Student: The target is the resolvase/invertase-type recombinase catalytic domain-containing protein from Carbonactinospora thermoautotrophica.

Target sequence: MIPAIALAGRPTVGRGLDDTLVLPTHPLAVVGYLRSLHWSEQQWQTWERRLRGAAFELGLNLTEIIASRDVSSLTDGCPRINQILDIIRLGQAHGVLTLADYSFAWDREIVRRTVARIRQAGGFVEYVYGRAPLLL

Starting minibinder: EESEEEEEEEEEFIEEIEFEFEAFQEKIEYLIAKGKITPEELTGKFSRFLKKVLKRVPPDLYKFFKKLSPRFYEFYERILSKLSR

Predicted structure:
């Protein structure tokens, strides 16, 4: 069971976890996820920096960022999502941090299934832009 | 009169809207590459994008939306023209 709350001297992240409440003594590890088919190098750097900043503000240990750069990212069989699932199953990360739910895919059913797969592997999902108004 | 909180809120609003616009552009360009978007479908998707953004504009940040929105329309009109030939 992955802890639902991390105690890091600031409000902790517990969203996306169904586990019994546990107060860990170190920051939760997350894998960052970014997806784009056409970003310039500057755009990749911009959004990577935003993701790192969000992890810092949330008190999360961002261990690596995994990037999807091709159309395979739009399907249930995305290799980068499978890589993330393996990382979580091996206990190397407790969850995924990404910018928004549509970072996983444009199809809402694929997003829902991707999040479900992450949770079934024992991980949580956290969004930078999904915490105040959930209109997207 | 501006506070540190006010400036941070403005930056987050602008960043989020820019990210969403980039995602919208990417989706539209993908659909064009697949040859499967009509002018009517583009207009519908653009209208939904605008409605979602407008719902999120706080009254005190409307001036920033006004600075961003010409880029939304420029993209839309460029793509619409390309599809309509």
């Amino acid at each position: 069971m992955i802890p639902a709350i991390a105690l890091a001297g600031r409000p902790t992240v517990g969203r996306g976890l169904d586990d019994t409440l546990v107060l860990p003594t170190h920051p939760l590890a997350v894998v960052g996820y970014l997806r784009s088919l056409h970003w310039s190098e500057q755009q990749w750097q911009t959004w990577e920096r935003r993701l790192r900043g969000a992890a810092f503000e949330l008190g999360l240990n961002l261990t690596e960022i995994i990037a999807s750069r091709d159309v395979s990212s739009l399907t249930d069989g995305c290799p980068r999502i499978n890589q993330i699932l393996d990382i979580i199953r091996l206990g190397q990360a407790h969850g995924v941090l990404t910018l928004a739910d549509y970072s996983f895919a444009w199809d809402r059913e694929i997003v829902r299934r991707t999040v479900a797969r992450i949770r079934q592997a024992g991980g949580f999902v956290e969004y930078v832009y999904g915490r105040a108004p959930l209109l997207l | 009169e501006e506070s540190e909180e006010e400036e941070e809120e403005e930056e987050e609003f602008i960043e989020e809207i820019e990210f969403e616009f980039e995602a919208f552009q990417e989706k539209i360009e993908y659909l064009i590459a697949k040859g499967k978007i009509t002018p009517e479908e583009l207009t519908g998707k653009f209208s939904r994008f605008l409605k979602k953004v407008l719902k999120r504009v706080p009254p005190d940040l409307y001036k920033f939306f006004k600075k961003l929105s010409p880029r939304f329309y420029e993209f839309y009109e460029r793509i619409l023209s390309k599809l309509s030939r």

Tutor: All structures and outcomes here are computed predictions, with no laboratory measurement behind them.

Student: Is the mutant with binder Phe19 to Trp, Glu20 to Val and Lys27 to Ile a poorer binder than the starting baseline?

Tutor: Yes, it is predicted to be far poorer. In the baseline's first helix, Phe19 nestles among the target's Trp39, Trp47, Leu99, Tyr102 and Tyr129, while Glu20 touches target Tyr102 and Lys27 touches target Trp106. The mutant has no reliable placement, and no single replacement can be blamed.

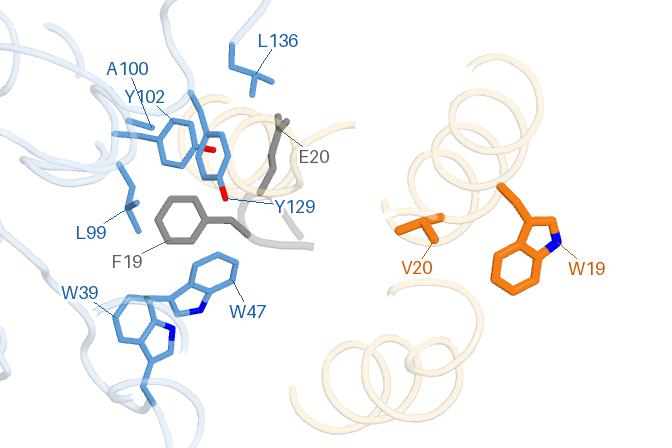
Phe19 to Trp and Glu20 to Val overlaid on the baseline pose near Trp39, Trp47 and Tyr102, with old side chains gray, new ones orange and target residues blue. The close-ups each come from a single predicted structure, whose polar contacts are dashed; only those that persist from model to model count as bonds in the text.

Student: What does Phe19 to Tyr alone do to complex formation?

Tutor: Complex formation is predicted to be favored. The ring keeps its hydrophobic neighbors and gains a hydrogen bond to target Ser103, while binder Glu22 gains one to target Trp39. The added hydroxyl probably suits a polar spot in this greasy pocket. This mutant becomes the baseline.

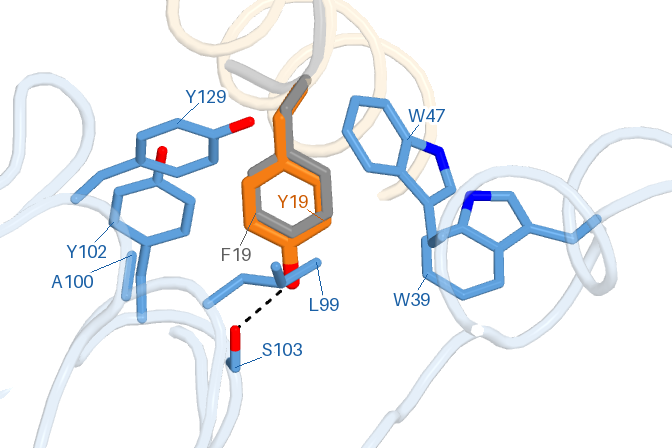
Phe19 to Tyr among the target's Trp39, Trp47, Tyr102 and Ser103.

Student: Does Tyr30 to Glu improve or worsen binding?

Tutor: It worsens predicted binding. Tyr30, further along the same helix, lies against the target's Leu37, Leu74 and Trp106. Glutamate keeps the leucines and hydrogen bonds to target Ser72 and Ser73, but loses the tryptophan, as does the packing of binder Glu26. The new bonds apparently cannot repay the lost aromatic contact.

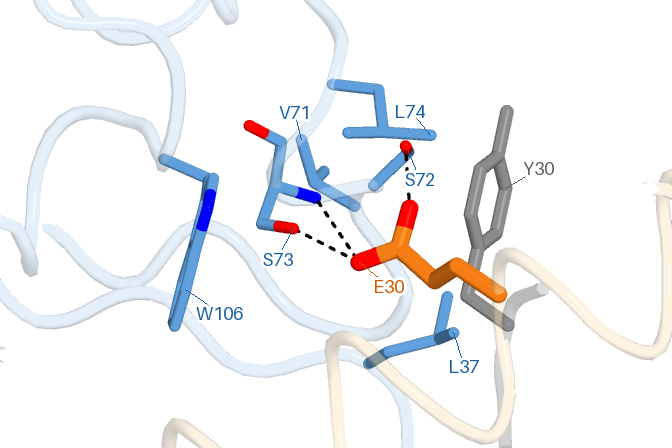
Tyr30 to Glu beside the target's Leu37, Ser72, Ser73, Leu74 and Trp106.

Student: Is Tyr19 to Val an improvement or a regression?

Tutor: A large predicted regression, with no dependable binding pose. Valine is hydrophobic, but probably too short to fill the pocket, and it cannot replace tyrosine's hydrogen bond to target Ser103.

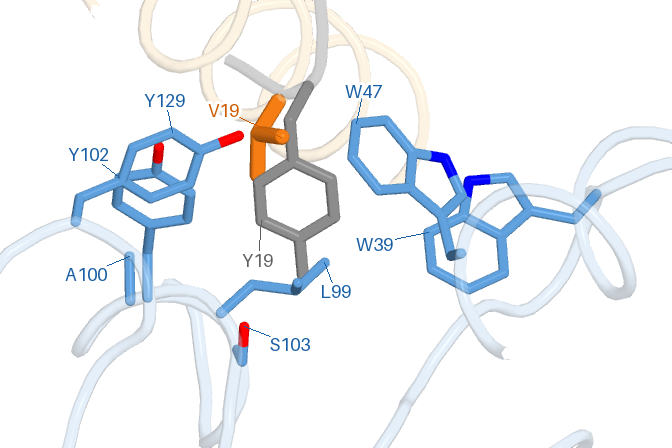
Tyr19 to Val with the target's Trp39, Trp47, Tyr102 and Ser103.

Student: Is the Glu26 to Asp version a better binder than the baseline?

Tutor: Yes, it is predicted to be better. Glu26 forms a salt bridge with target Arg35 and hydrogen bonds to target Trp106 and the Leu37 backbone. Aspartate keeps only the backbone bond, but adds hydrogen bonds to target Ser36 and His38, including the latter's backbone. The shorter acid seems to fit this strand and loop more closely. Binder Glu29 also meets His38, though Glu22 loses its bond to target Trp39. Asp26 joins the baseline.

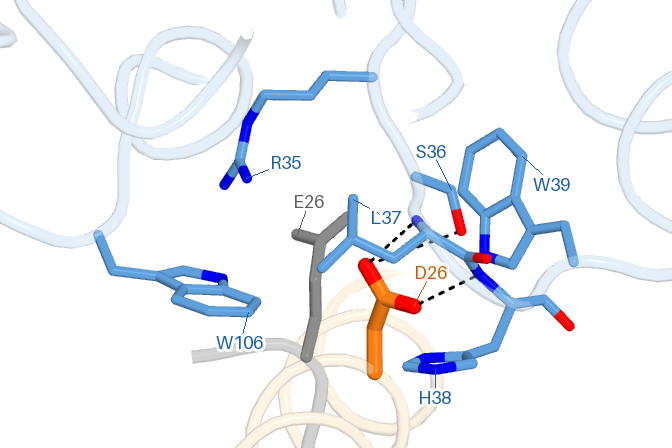
Glu26 to Asp beside the target's Arg35, Ser36, Leu37 and His38.

Student: How does Tyr19 to Glu affect affinity?

Tutor: Predicted affinity falls sharply, and no convincing pose emerges. A charged side chain replaces the ring among the target's aromatic residues and Leu99, where shedding its water is likely to be costly.

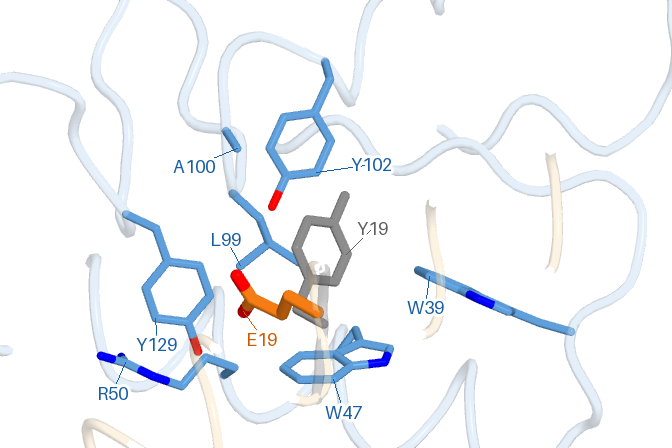
Tyr19 to Glu overlaid on the baseline pose near the target's Trp39, Trp47, Leu99 and Tyr102.

Student: Is the Glu20 to Asp mutant a poorer binder?

Tutor: Yes, poorer in the prediction. Glu20 rests against target Tyr102, whereas aspartate trades that packing for a hydrogen bond to it. Binder Lys27 also gains contact with target Leu136. The longer acid may simply lie better against the ring.

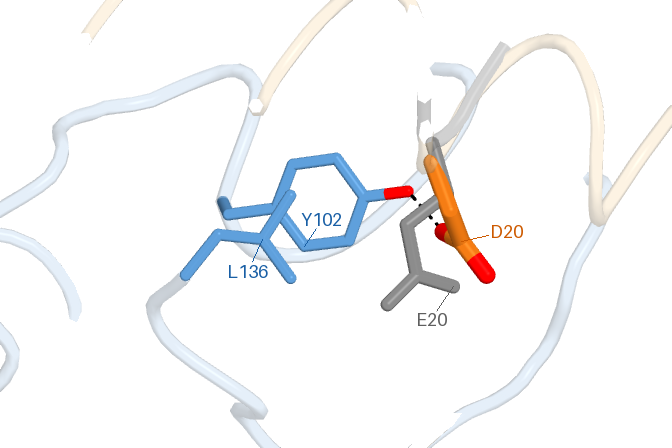
Glu20 to Asp with the target's Tyr102 and Leu136.

Student: What do you expect of Glu18 to Ile for complex formation?

Tutor: It is predicted to be favored. Either residue only grazes target Trp47, so direct contact does not explain the gain. Binder Glu12 does acquire a salt bridge to target Arg50, and removing a charge from this acidic helix may help indirectly. Ile18 is carried forward.

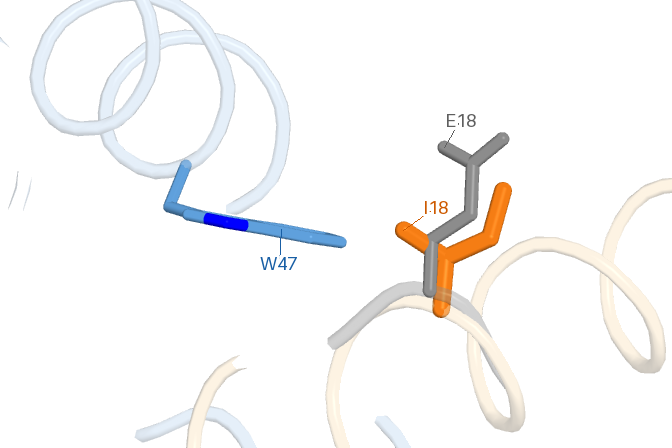
Glu18 to Ile near the target's Trp47.

Student: Does Tyr19 to His help or hurt binding?

Tutor: It hurts predicted binding. Histidine keeps the same pocket neighbors, but hydrogen bonds to target Tyr102 instead of Ser103. A ring seems enough to hold the pose, though this smaller, more polar one probably fills the space less well.

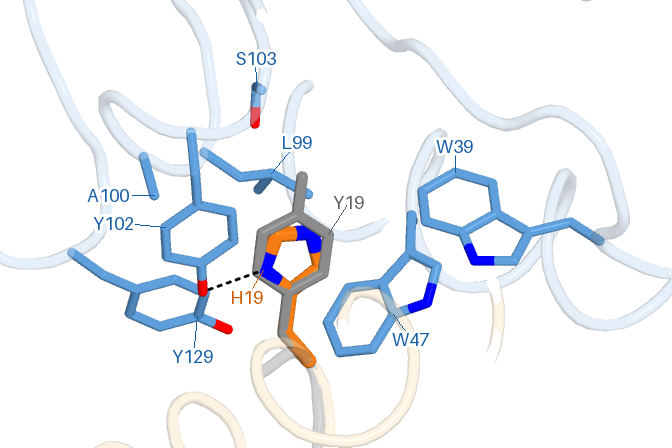
Tyr19 to His among the target's Trp39, Trp47, Tyr102 and Ser103.

Student: Are Ile18 to Trp, Ala23 to Ile and Lys27 to His together an improvement or a regression?

Tutor: A predicted improvement. Their target partners are unchanged: position 18 brushes Trp47, 23 meets Tyr102, and 27 meets Trp106. Binder Glu15 gains packing against target Trp47 and Arg50. Isoleucine's bulk and histidine's ring may suit their aromatic partners, but the credit cannot be divided. All three enter the baseline.

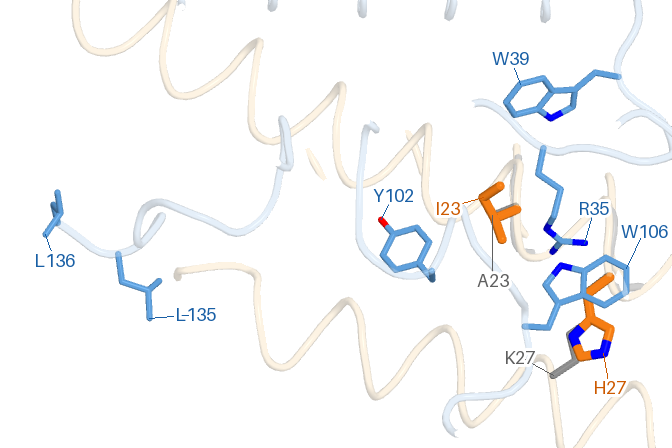
Ala23 to Ile and Lys27 to His near the target's Tyr102 and Trp106.

Student: Is the Glu20 to Met version the better binder?

Tutor: No, it is predicted to be much poorer. Methionine keeps target Tyr102 and also reaches Trp106 and Leu134. However, binder Glu22 shifts its packing from target Gln43 and Trp47 to Trp39, and binder Asp26 loses its hydrogen bond to target Ser36. The added contacts may come at the expense of the helix's fit elsewhere.

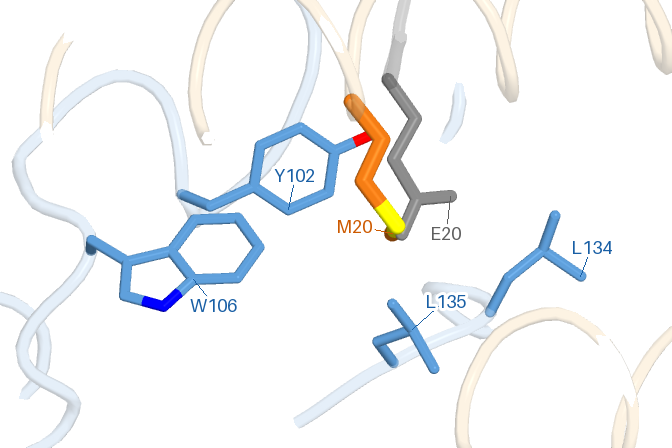
Glu20 to Met with the target's Tyr102, Trp106 and Leu134.

Student: What happens to affinity with Glu15 to Ala, Glu20 to Asp and Glu29 to Leu?

Tutor: Predicted affinity drops greatly. Alanine gives up Glu15's salt bridge to target Arg50, its hydrogen bond to target Tyr129 and most of its packing. Asp20 touches and hydrogen bonds to target Tyr102, while Leu29 keeps the contact with target His38. Losing Glu15 is a plausible cause, but Asp20 is also unfavorable alone.

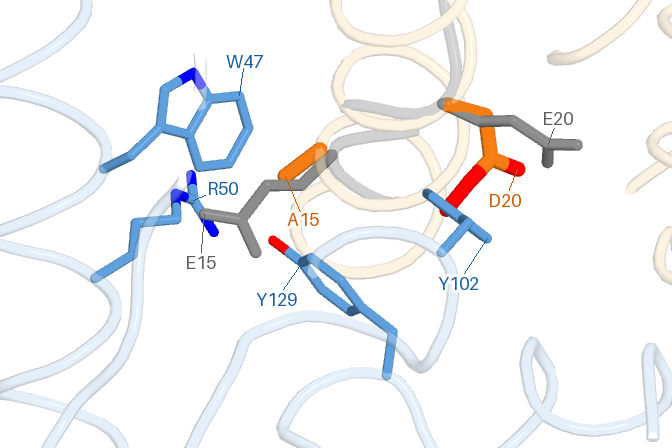
Glu15 to Ala and Glu20 to Asp with the target's Trp47, Arg50, Tyr102 and Tyr129.

Student: Does Tyr30 to Trp make a poorer binder?

Tutor: Yes, a far poorer one by prediction. Tryptophan keeps target Leu74 and Trp106 but loses Leu37, and the binder shifts. Further back along the helix, Glu12 loses its salt bridge to target Arg50, and Glu15 its packing on Trp47 and Arg50. The larger ring seems not to fit without displacing the helix.

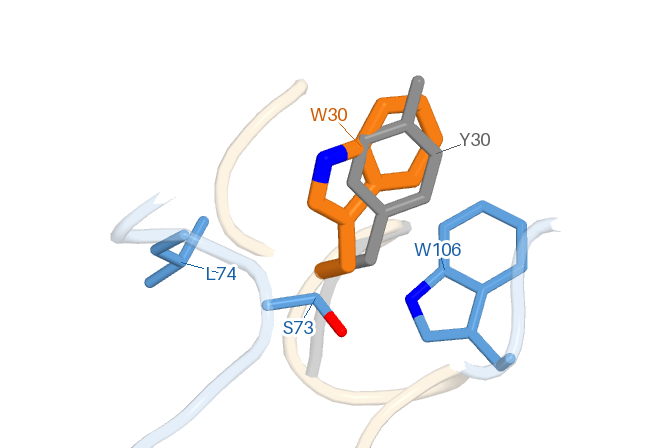
Tyr30 to Trp near the target's Ser73, Leu74 and Trp106, with the old binder overlaid on the new pose.

Student: How does complex formation fare with Phe13 to Tyr, Glu15 to Lys and Glu22 to Asp?

Tutor: It is predicted to be disfavored. Tyr13 reaches target Arg131, where phenylalanine has no stable partner. Lys15 loses glutamate's interactions and puts a positive charge near target Arg50. Asp22 keeps target Gln43 and Trp47 and adds Trp39. Charge repulsion may contribute, but this mutant does not isolate it.

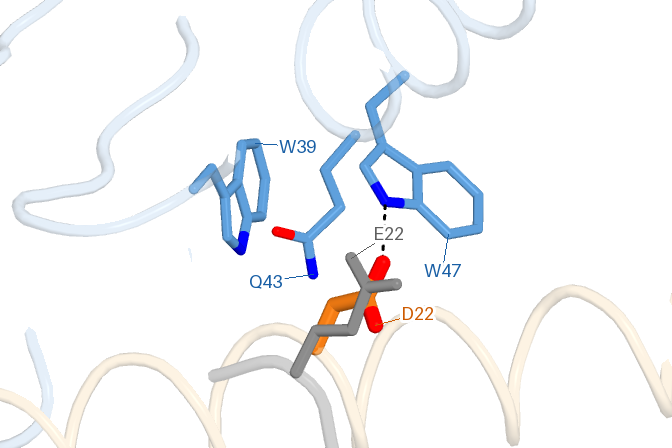
Glu22 to Asp with the target's Trp39, Gln43 and Trp47.

Student: On the present baseline, does Tyr30 to Glu improve or worsen binding?

Tutor: It again worsens predicted binding. Glutamate trades target Trp106 for hydrogen bonds to Ser72 and Ser73. Binder Asp26 gains a salt bridge to target Arg35, but loses its packing on Trp106 and its backbone's bond to His38. Tyrosine may therefore help seat its neighbor too.

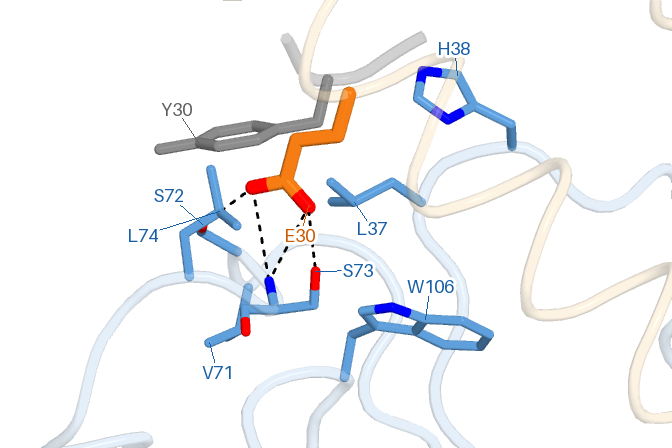
Tyr30 to Glu beside the target's Leu37, Ser72, Ser73 and Trp106.

Student: Is combining Glu15 to Tyr, Asp26 to Ser and Tyr30 to Val a step forward or back?

Tutor: A long step back in the prediction, leaving no trustworthy pose. It removes an acid facing target Arg50, the acid bonded to target Ser36 and His38, and the ring against target Leu37 and Leu74. Any of these losses could matter.

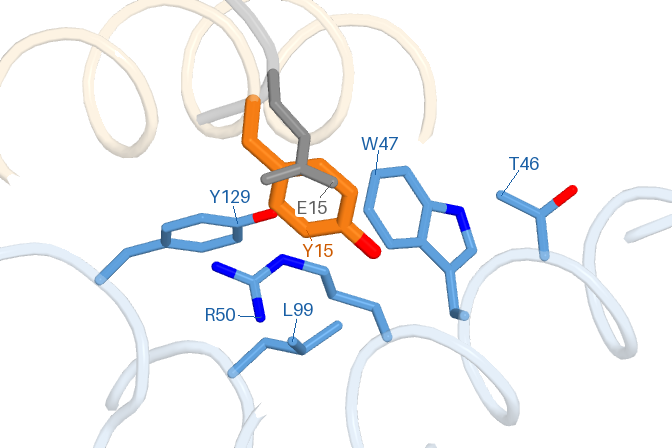
Glu15 to Tyr overlaid on the baseline pose near the target's Trp47, Arg50 and Tyr129.

Student: Does the mutant with Trp18 to Ile, Tyr19 to Ile and His27 to Ala beat the baseline?

Tutor: No, it is predicted to bind far worse and has no credible placement. Ile18 is tolerated in an earlier baseline, so suspicion falls on losing the pocket ring at 19, as with valine, and perhaps on losing His27's contact with target Trp106.

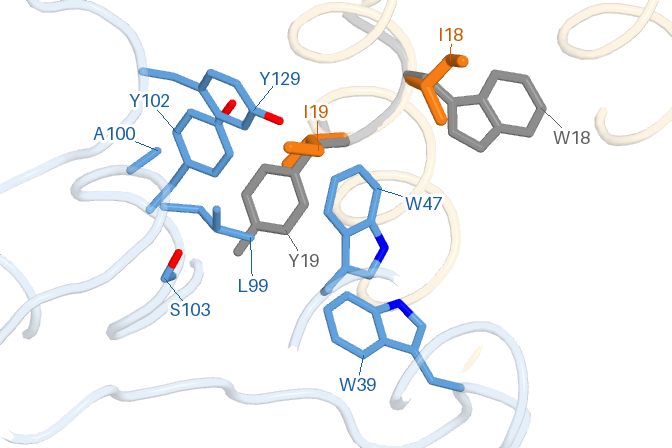
Tyr19 to Ile and Trp18 to Ile overlaid on the baseline pose near the target's Trp39, Trp47 and Tyr102.

Student: What is the effect of Lys52 to Arg on affinity?

Tutor: There is no discernible effect on predicted affinity. This replacement in the binder's second helix preserves the charge, and neither side chain consistently touches the target. The baseline keeps lysine.

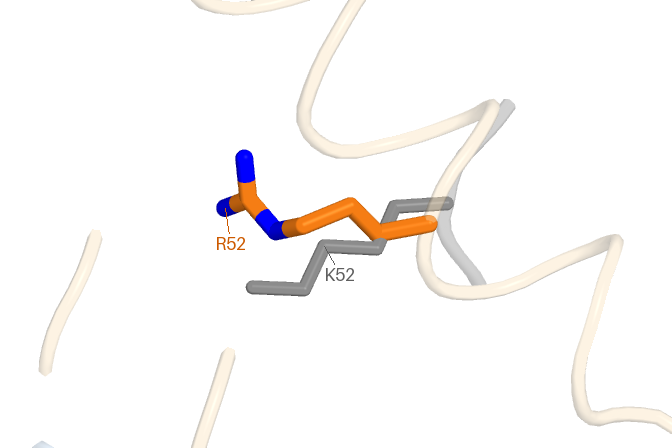
Lys52 to Arg, with no target residue near enough to be drawn.

Student: Is Glu22 to Asp alone a poorer binder?

Tutor: Yes, it is predicted to be poorer. Aspartate retains the hydrogen bonds to target Gln43 and Trp47, and adds packing and a backbone bond with target Trp39. Yet binder Asp26 loses hydrogen bonds to target His38. Shortening this acid may pull the helix away from its best fit at that loop.

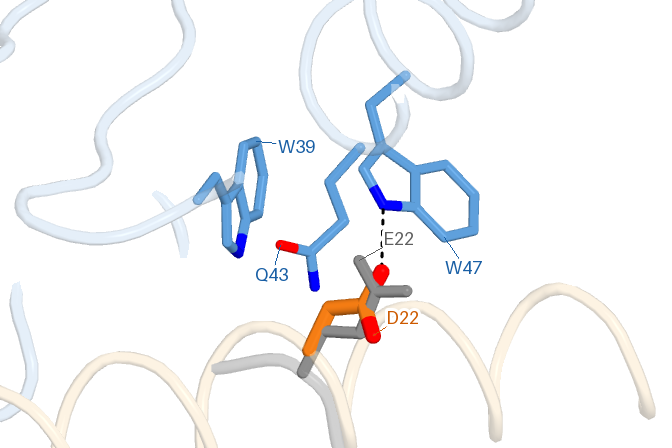
Glu22 to Asp beside the target's Trp39, Gln43 and Trp47.

Student: Which design is best overall?

Tutor: The baseline carrying Trp18, Tyr19, Ile23, Asp26 and His27. It is predicted to bind far better than the starting design, with a confidently modelled interface.

Final sequence: EESEEEEEEEEEFIEEIWYEFEIFQDHIEYLIAKGKITPEELTGKFSRFLKKVLKRVPPDLYKFFKKLSPRFYEFYERILSKLSR

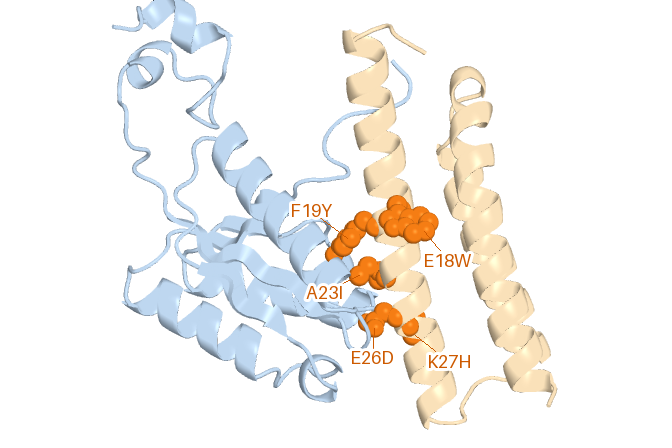
The whole final complex, with the target pale blue, the binder pale orange and side chains that differ from the start as orange spheres.

Student: What does this target want from a binder?

Tutor: The predictions favor one helix with aromatic anchors and acids of the right length. Tyrosine at 19 fills the target's pocket of Trp39, Trp47, Leu99, Tyr102 and Tyr129 while bonding to Ser103. Tyrosine at 30 covers target Leu37, Leu74 and Trp106. Aspartate suits position 26, against target Ser36 and His38, but glutamate is preferred at 20, against Tyr102, and at 22, against Gln43 and Trp47. Glutamates at 12 and 15 complement target Arg50. Trp18, Ile23 and His27 are supported only as a group.

The predictions argue against small or charged residues at 19, glutamate or tryptophan at 30, methionine at 20 and, less certainly, giving up the acid at 15. They also warn against accepting a new local contact that costs the helix its fit elsewhere.